# Fitting a helical minibinder to a PepSY-like domain

How can a binder grip a surface that offers little hydrophobic area and a good deal of exposed backbone? That is the problem posed by this site on a beta-lactamase-inhibitor-like PepSY-like domain-containing protein from Bacteroidota. Its helical part presents a leucine and a methionine beside positively charged lysines, while a neighbouring loop presents small side chains and peptide groups. A binder has to cover the nonpolar atoms and also replace the hydrogen bonds that the polar groups would otherwise make with water.

Target sequence: MPEQTDTTATITTGLSDGEITLDRLPGGVKEFVVKNYAGYKMVKALSDPLCQGGDAIDLAIAKAGAPNLSLIFKPDGSFVQQEEDVPLSTATNKIMKVLKTKYADYAVGTQIEKLILADKTVQYLADLTRGSVTREVIFTADGNVVCEK

Starting minibinder, 93 residues long: NWLRPLYLIMKRMVSKNYGTQTPKEVRDNFKAFLKVYVEDGDMSKETADMMLKEFDERYIKLLEEDGKKMTKEEVEEALKKFFERLEKKLKKQ

A model of the two together, with the target as the first chain:
Amino acid sequence: MPEQTDTTATITTGLSDGEITLDRLPGGVKEFVVKNYAGYKMVKALSDPLCQGGDAIDLAIAKAGAPNLSLIFKPDGSFVQQEEDVPLSTATNKIMKVLKTKYADYAVGTQIEKLILADKTVQYLADLTRGSVTREVIFTADGNVVCEK
Amino acid sequence: NWLRPLYLIMKRMVSKNYGTQTPKEVRDNFKAFLKVYVEDGDMSKETADMMLKEFDERYIKLLEEDGKKMTKEEVEEALKKFFERLEKKLKKQ
Repeated sequence: MPEQTDTTATITTGLSDGEITLDRLPGGVKEFVVKNYAGYKMVKALSDPLCQGGDAIDLAIAKAGAPNLSLIFKPDGSFVQQEEDVPLSTATNKIMKVLKTKYADYAVGTQIEKLILADKTVQYLADLTRGSVTREVIFTADGNVVCEK
Repeated sequence: NWLRPLYLIMKRMVSKNYGTQTPKEVRDNFKAFLKVYVEDGDMSKETADMMLKEFDERYIKLLEEDGKKMTKEEVEEALKKFFERLEKKLKKQ
């Protein structure tokens, strides 16, 4: 029996690899955005695992006149964190010191992701490259590395 | 010797972010790294102030005026020449 189905003519909706259609987001996510991010519109959702592992959804949201944000959810719909690209120069001096010492051989972006966790803790995610090697490093505000992949 | 490491940090950053970075971002990041060197005691505030002034007048001004027309290689070469000039200025002092 063909379990599969040549009737799965995929309607290509302009989605990239890993993109999740907005109507397939876990229950409660849309309501969370409406409740907590007044005036923001959902733009795009991607499957994007957490630094420490585990599946996650990166939901891009936008509002005219406000910063673009990403909201990270677990597959069950629970909120993980808000992410915003900010100038690297706004990171803490302790993070800048670690970048210039421990990661001196890596190229750093001119921006860094500011993370505001569900408990309101602030962390920073830097995307670093060295040749073909890429790393994501998450720092506390005190410059401690809490995750690196 | 902090000058070569600082050059390499800045070179890697401007190379990685070619096409998306602004002159203000580059300037502010240079200043942020200078602050760390001063805070660590590796560089005097006076030296950092002179270096930032030179960066503004020579490199940032170039990026503001011509940066959109410059190739990645030209942006990198201009940075190299700036640091070579700075090295000579520091050695004479």

Every effect described here comes from comparing modelled interfaces, so both the structures and the outcomes are computed rather than measured.

The starting binder uses two helices. Helix 1 mainly follows the target loop from Ala104 to Thr110, and helix 2 lies across the target's Leu88, Ser89, Met96, Lys97 and Lys100. Each step makes a substitution in the template, meaning the best design so far, and is judged against that template.

## 1. M13W

Replacing Met13 in binder helix 1 with tryptophan makes the design rank far lower. The methionine rests against Val108 and Thr110 in the target loop, whereas the tryptophan variant cannot be placed on the target with any confidence.

Methionine is slender and can bend to follow a surface. A rigid indole ring probably needs more room than this spot provides, although that cannot be confirmed without a reliable structure. The template keeps Met13.

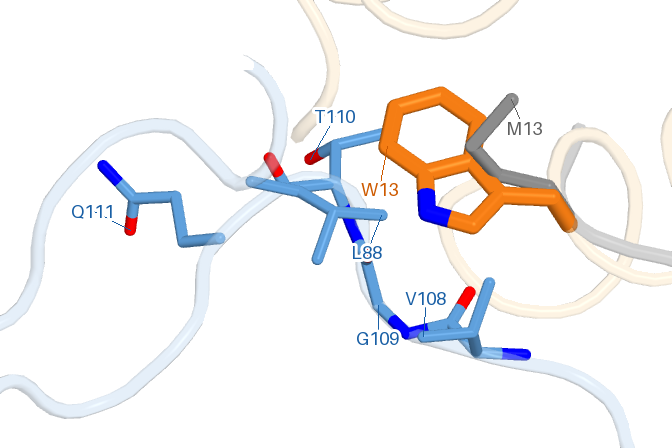
M13W, with the variant laid onto the template's pose, showing the old side chain in gray, the new one in orange, and target Leu88 and Val108 to Gln111 in blue. Only one of the repeated predictions is pictured each time, with dashes for its possible hydrogen bonds; the discussion ignores those that don't recur across predictions.

## 2. A32Y

Tyrosine in place of Ala32, in binder helix 2, is predicted to be severely damaging. The alanine's methyl group sits against target Ser89, and after the substitution no dependable binding arrangement emerges.

An alanine at an interface may mark either spare room or a close approach between the proteins. This result suggests a close approach, where an aromatic ring would force the partners apart. Ala32 stays.

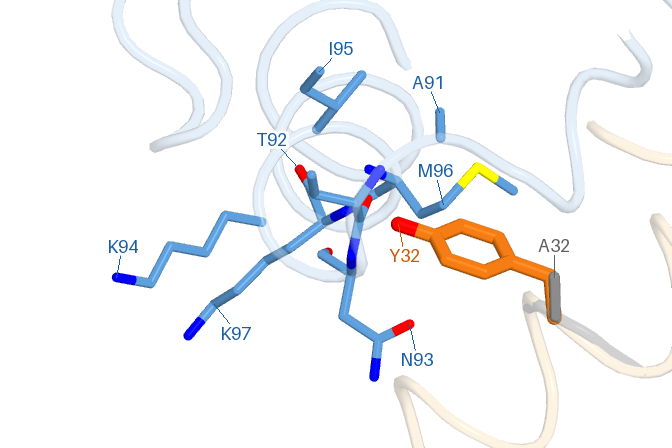
A32Y, with the variant superimposed on the template's pose beside target residues Ala91 to Lys97.

## 3. E39Q

Changing Glu39 in binder helix 2 to glutamine leaves the rank about the same. Both side chains form a hydrogen bond with target Asn93.

Glutamine has the reach of glutamate without its charge, and the neutral amide of an asparagine can pair with either. The negative charge therefore appears dispensable here. With no gain from the substitution, the template retains Glu39.

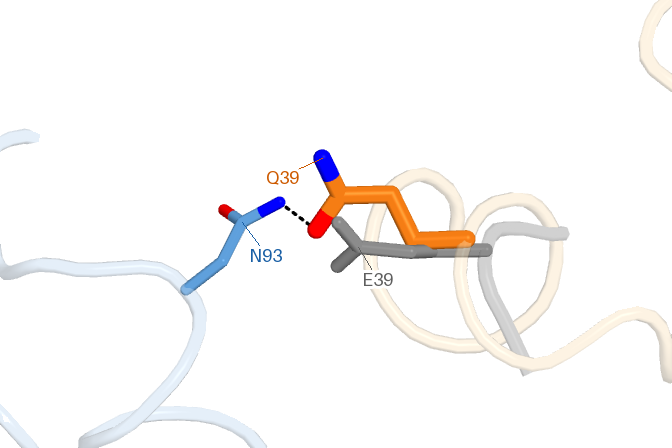
E39Q beside target Asn93.

## 4. I9L

When Ile9 in binder helix 1 becomes leucine, predicted affinity decreases. Either residue lies against target Lys100, whose chain of methylene groups offers a nonpolar surface below its charged tip.

Since the partner is unchanged, the contacts do not explain the loss. The two isomers branch at different carbons, and isoleucine may simply fit the space more closely. Ile9 is kept.

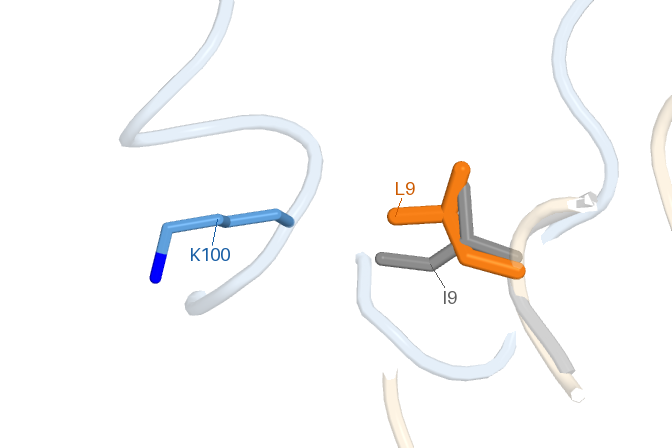
I9L next to target Lys100.

## 5. K16M

Exchanging Lys16 in binder helix 1 for methionine causes a large decrease in predicted affinity. The lysine stretches along target Ala107, Val108 and Gly109, and forms hydrogen bonds with Thr129 and the backbone of Asp127 in a target strand. Methionine preserves the packing along the loop but loses those bonds, and binder Met13 also loses touch with target Val108.

Lysine seems to do two jobs here, covering the loop with its hydrocarbon stem and anchoring to the strand with its amino group. Methionine can imitate only the stem. Lys16 remains in the template.

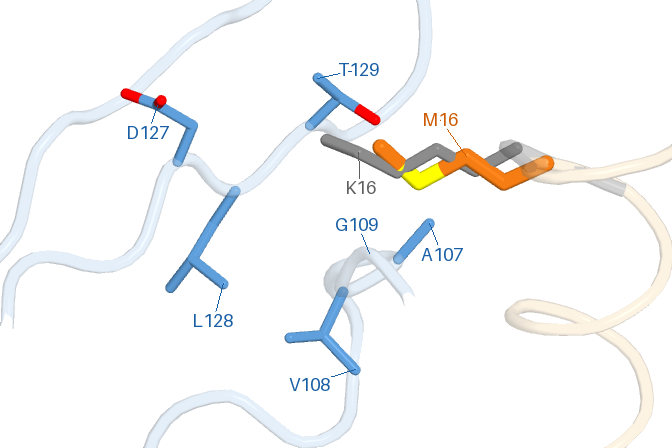
K16M with target Ala107, Val108, Gly109, Asp127, Leu128 and Thr129.

## 6. Q21E

With glutamate replacing Gln21 in a binder loop, the design ranks lower. Both residues only graze target Thr110, so the direct contacts offer no explanation.

One possibility is that a charge is harder to accommodate than a neutral amide at this edge of the interface, where binder Glu25 also meets Thr110. The template keeps Gln21.

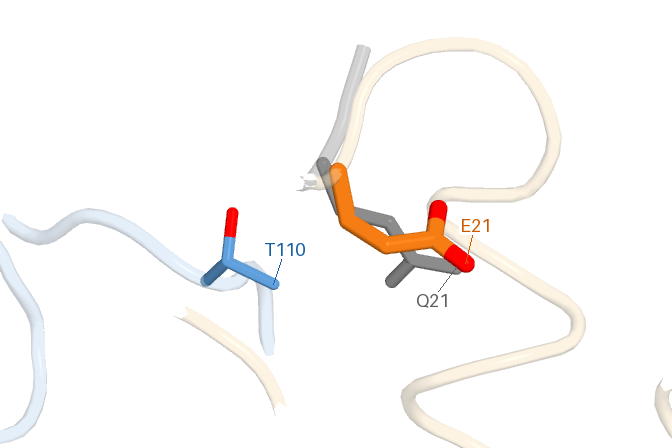
Q21E near target Thr110.

## 7. P5Q

Substituting glutamine for Pro5, early in binder helix 1, increases predicted affinity. Proline has no lasting contact with the target. Glutamine reaches target Lys100, lying against it and forming a hydrogen bond with its backbone.

The new contact may account for the gain. So may the removal of proline, which restricts the backbone and lacks the amide hydrogen used in helical hydrogen bonding. This substitution does both at once and cannot separate them. P5Q is carried forward into the template.

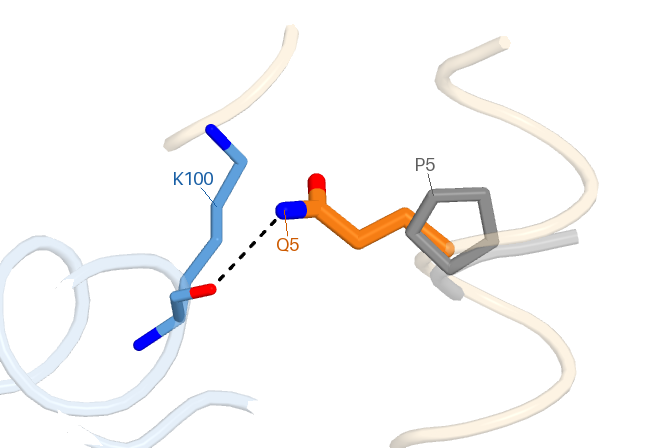
P5Q alongside target Lys100.

## 8. N29S

Serine in place of Asn29, in binder helix 2, is predicted to be advantageous. The asparagine leans on target Leu88 and bonds to the backbone of Ser89, while the shorter serine only brushes target Leu88 and Thr110.

The surrounding interface rearranges. Binder Gln21 settles against target Thr110, binder Glu25 gains a hydrogen bond to target Gln111, and binder Ala32 meets target Met96. In exchange, binder Met13 and Glu25 give up their packing against target Val108 and Thr110, respectively, and binder Lys16 loses a hydrogen bond to the backbone of target Ala107.

A plausible reading is that a smaller residue lets helix 2 seat more comfortably, which outweighs the contacts lost. The template now carries P5Q+N29S.

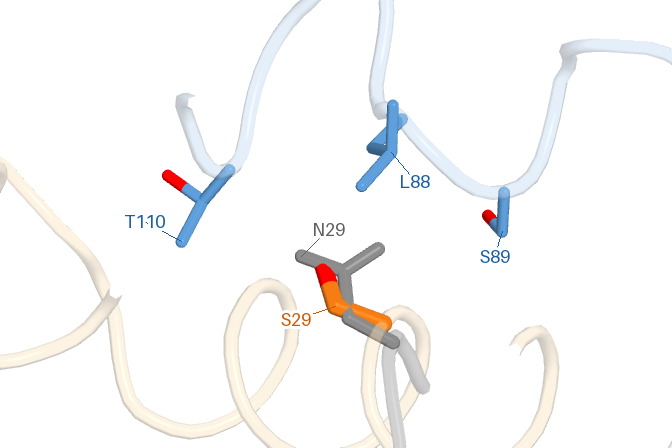
N29S with target Leu88, Ser89 and Thr110.

## 9. D42E

Lengthening Asp42, in a binder loop, to glutamate leaves predicted affinity essentially unchanged. Aspartate scarcely reaches target Lys100, and the extra methylene group lets glutamate form a salt bridge with it.

That lysine already pairs with binder Asp40, so another acidic partner may add little. Salt bridges at a protein's surface also compete with water and restrict flexible side chains. The template keeps Asp42.

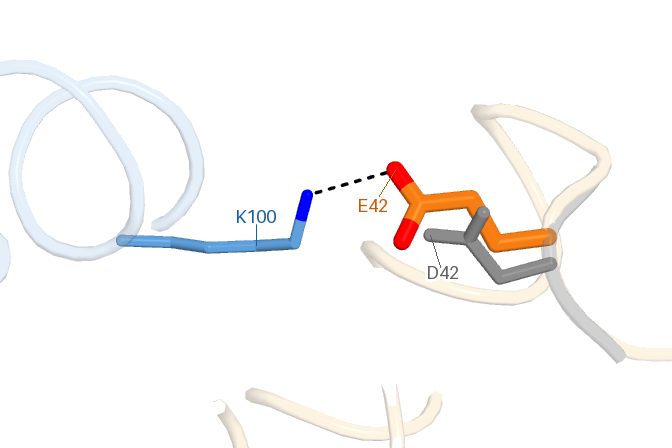
D42E near target Lys100.

## 10. S29D

Turning Ser29 of binder helix 2 into aspartate sends the design far lower in rank. Where serine makes only glancing contact, aspartate presses on target Leu88 and bonds to the backbone of Ser89, much as asparagine does.

Several changes from step 8 reverse. Binder Met13 and Lys16 recover their lost contacts with the target loop, while binder Gln21 and Ala32 lose their packing against target Thr110 and Met96. In addition, binder Phe33 parts from target Leu88, and binder Arg12 gains a salt bridge with target Asp105.

Both larger residues tried at position 29 make more direct contact than serine, yet both rank below it. They may hold helix 2 in a less favorable position, and aspartate may also pay for partly burying a charge. Ser29 stays.

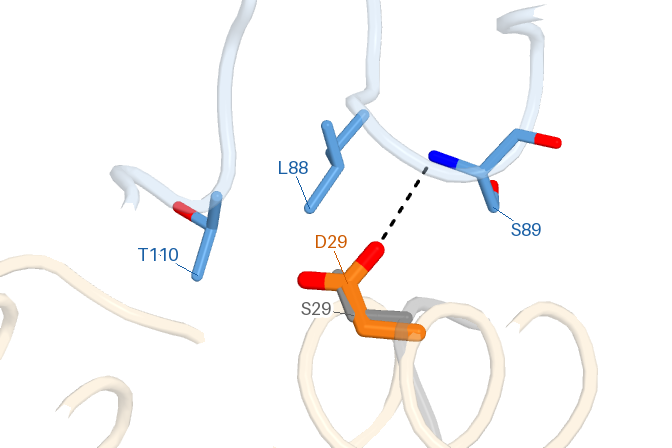
S29D with target Leu88, Ser89 and Thr110.

## 11. E39Q

Glutamine replaces binder Glu39 again, now in the P5Q+N29S template, and is predicted to be tolerated, with no real change in rank. The hydrogen bond to target Asn93 persists.

A substitution can behave differently once other positions have changed, but this part of helix 2 seems indifferent to the loss of charge in both backgrounds. Glu39 is retained.

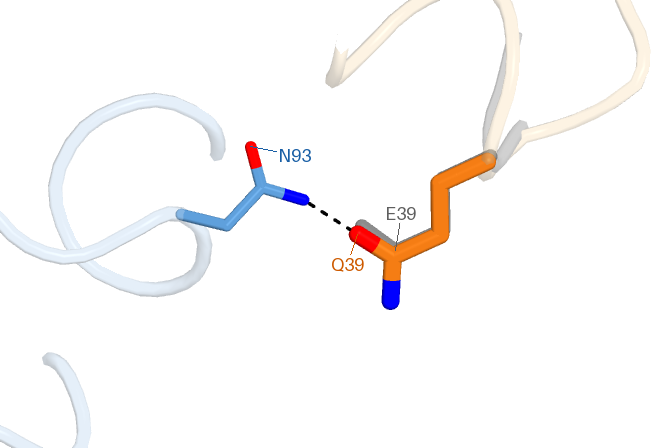
E39Q in the P5Q+N29S template, beside target Asn93.

## 12. E39S

Shortening binder Glu39 to serine gives a design that ranks about level with the template. Despite its shorter reach, serine also forms a hydrogen bond with target Asn93.

An acid, an amide and a hydroxyl thus serve about equally well. Because all of them keep the bond, these steps do not reveal how much the bond itself contributes. The template is unchanged.

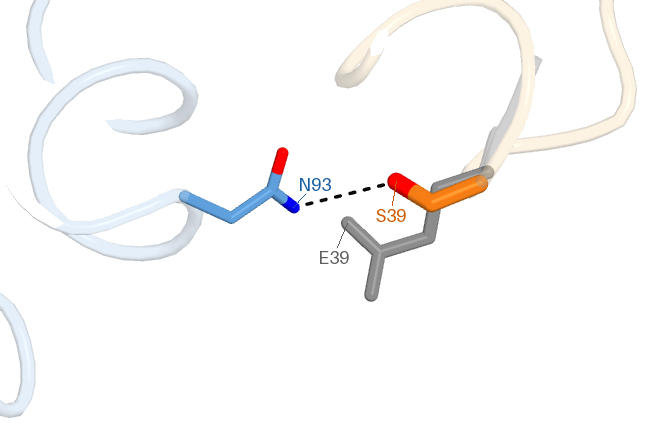
E39S beside target Asn93.

## 13. Q5N

Predicted affinity holds about steady when Gln5 in binder helix 1 becomes asparagine. The shorter amide loses glutamine's hydrogen bond and packing with target Lys100 and finds no stable partner. Elsewhere, binder Asp42 gains a salt bridge with Lys100, and binder Glu25 takes over from Gln21 in packing against target Thr110.

This puts step 7 in a different light. If glutamine's contacts can go at no apparent cost, the earlier gain may owe more to removing proline, although the new contacts elsewhere could also be compensating. Gln5 remains in the template.

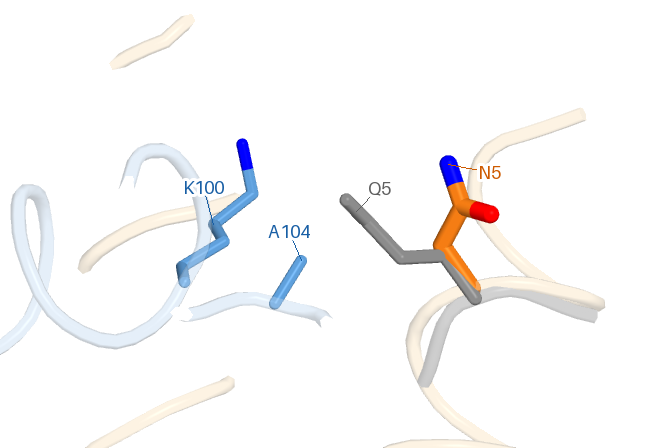
Q5N with target Lys100 and Ala104.

## 14. F33L

Leucine at the position of Phe33, in binder helix 2, is predicted to be highly damaging. The phenyl ring spans target Leu88, Met96, Lys100 and Val108, linking the helical part of the site to the loop. Leucine reaches only Met96. The binder shifts on the target, and its Ala32 loses contact with Met96.

Leucine is hydrophobic too, but it apparently lacks the breadth to cover this patch and hold the helix in place. The template keeps Phe33.

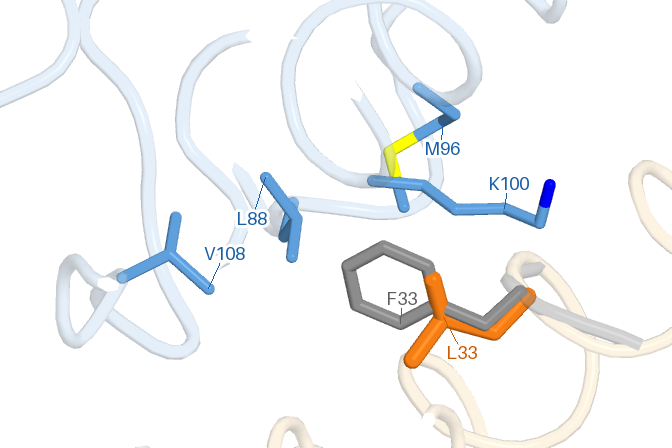
F33L among target Leu88, Met96, Lys100 and Val108.

## 15. D40Y

When tyrosine replaces Asp40 in binder helix 2, predicted affinity decreases sharply. The aspartate forms salt bridges with target Lys97 and Lys100. The tyrosine makes no consistent contact, and the binder adopts a different pose altogether.

A compact carboxylate suits these neighbouring positive charges and probably helps orient the binder. Tyrosine removes the charge and adds bulk, and either change could contribute to the loss. Asp40 stays.

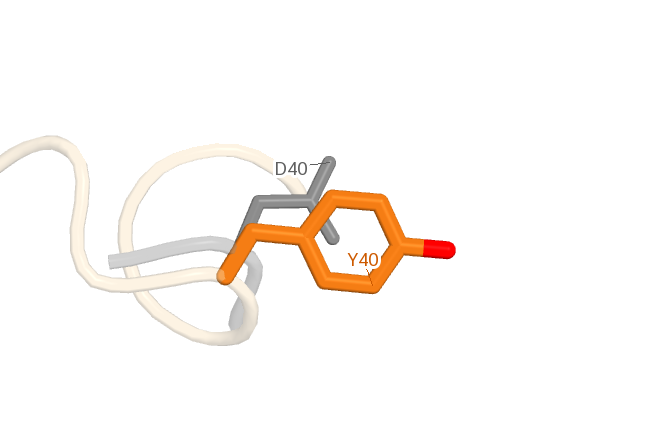
D40Y, with the old binder laid onto the new pose and no target residue near enough to be drawn.

## 16. M43I

Swapping Met43, in a binder loop, for isoleucine makes no appreciable difference to the rank. Neither side chain engages the target in a sustained way.

The result is consistent with exchanging one hydrophobic residue for another outside the binding surface. The template retains Met43.

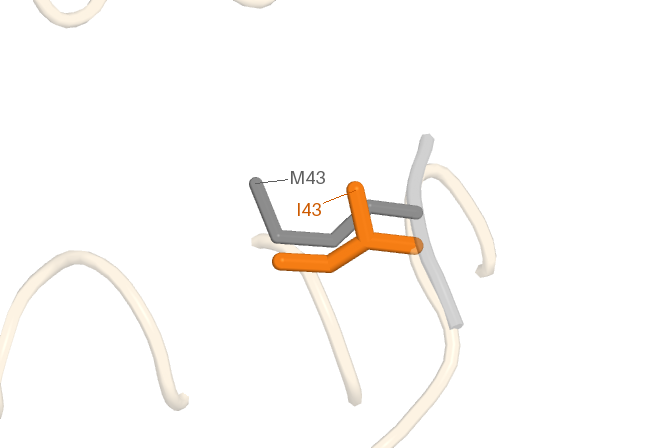
M43I, with no target residue close enough to appear.

## The resulting design

The best design overall is P5Q+N29S. It ranks far higher than the starting binder, and its interface is predicted with confidence.

Final sequence: NWLRQLYLIMKRMVSKNYGTQTPKEVRDSFKAFLKVYVEDGDMSKETADMMLKEFDERYIKLLEEDGKKMTKEEVEEALKKFFERLEKKLKKQ

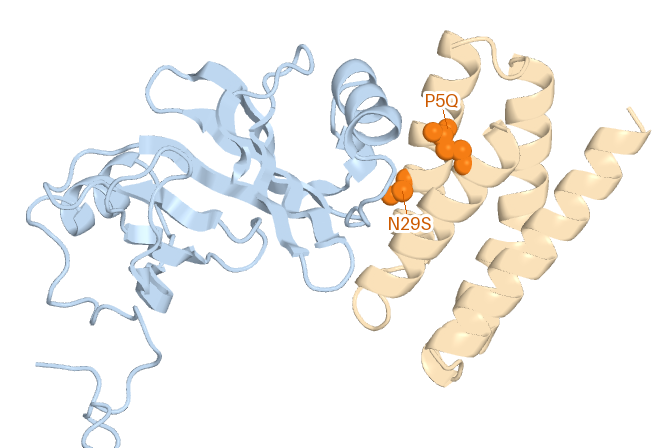
The whole final complex, with the target in pale blue, the binder in pale orange, and the substituted side chains Gln5 and Ser29 as orange spheres.

## What this target wants from a binder

On helix 2, the predictions favor a broad aromatic side chain at position 33, covering target Leu88, Met96, Lys100 and Val108, and a compact acid at position 40, paired with target Lys97 and Lys100. Binder Val36 and Tyr37 add packing in the same region, though neither is varied here. Small residues are favored nearby, with serine at 29 and alanine at 32.

On helix 1, they favor lysine at 16, which combines packing along the target loop with hydrogen bonding to target Thr129. Flexible methionine is preferred at 13, isoleucine at 9, and an amide side chain over proline at 5. Binder Arg12 and Asn17, also unvaried, bond to the target loop's exposed backbone.

The predictions argue against bulky rings at binder positions 13, 32 and 40, acids at 21 and 29, leucine at 9 or 33, and loss of the amino group at 16. Positions 39, 42 and 43 accept the substitutions tried without benefit. Across this site, the modelled fit of the whole interface appears to matter more than any added hydrogen bond or salt bridge, so each substitution is best judged together with what happens to its neighbours.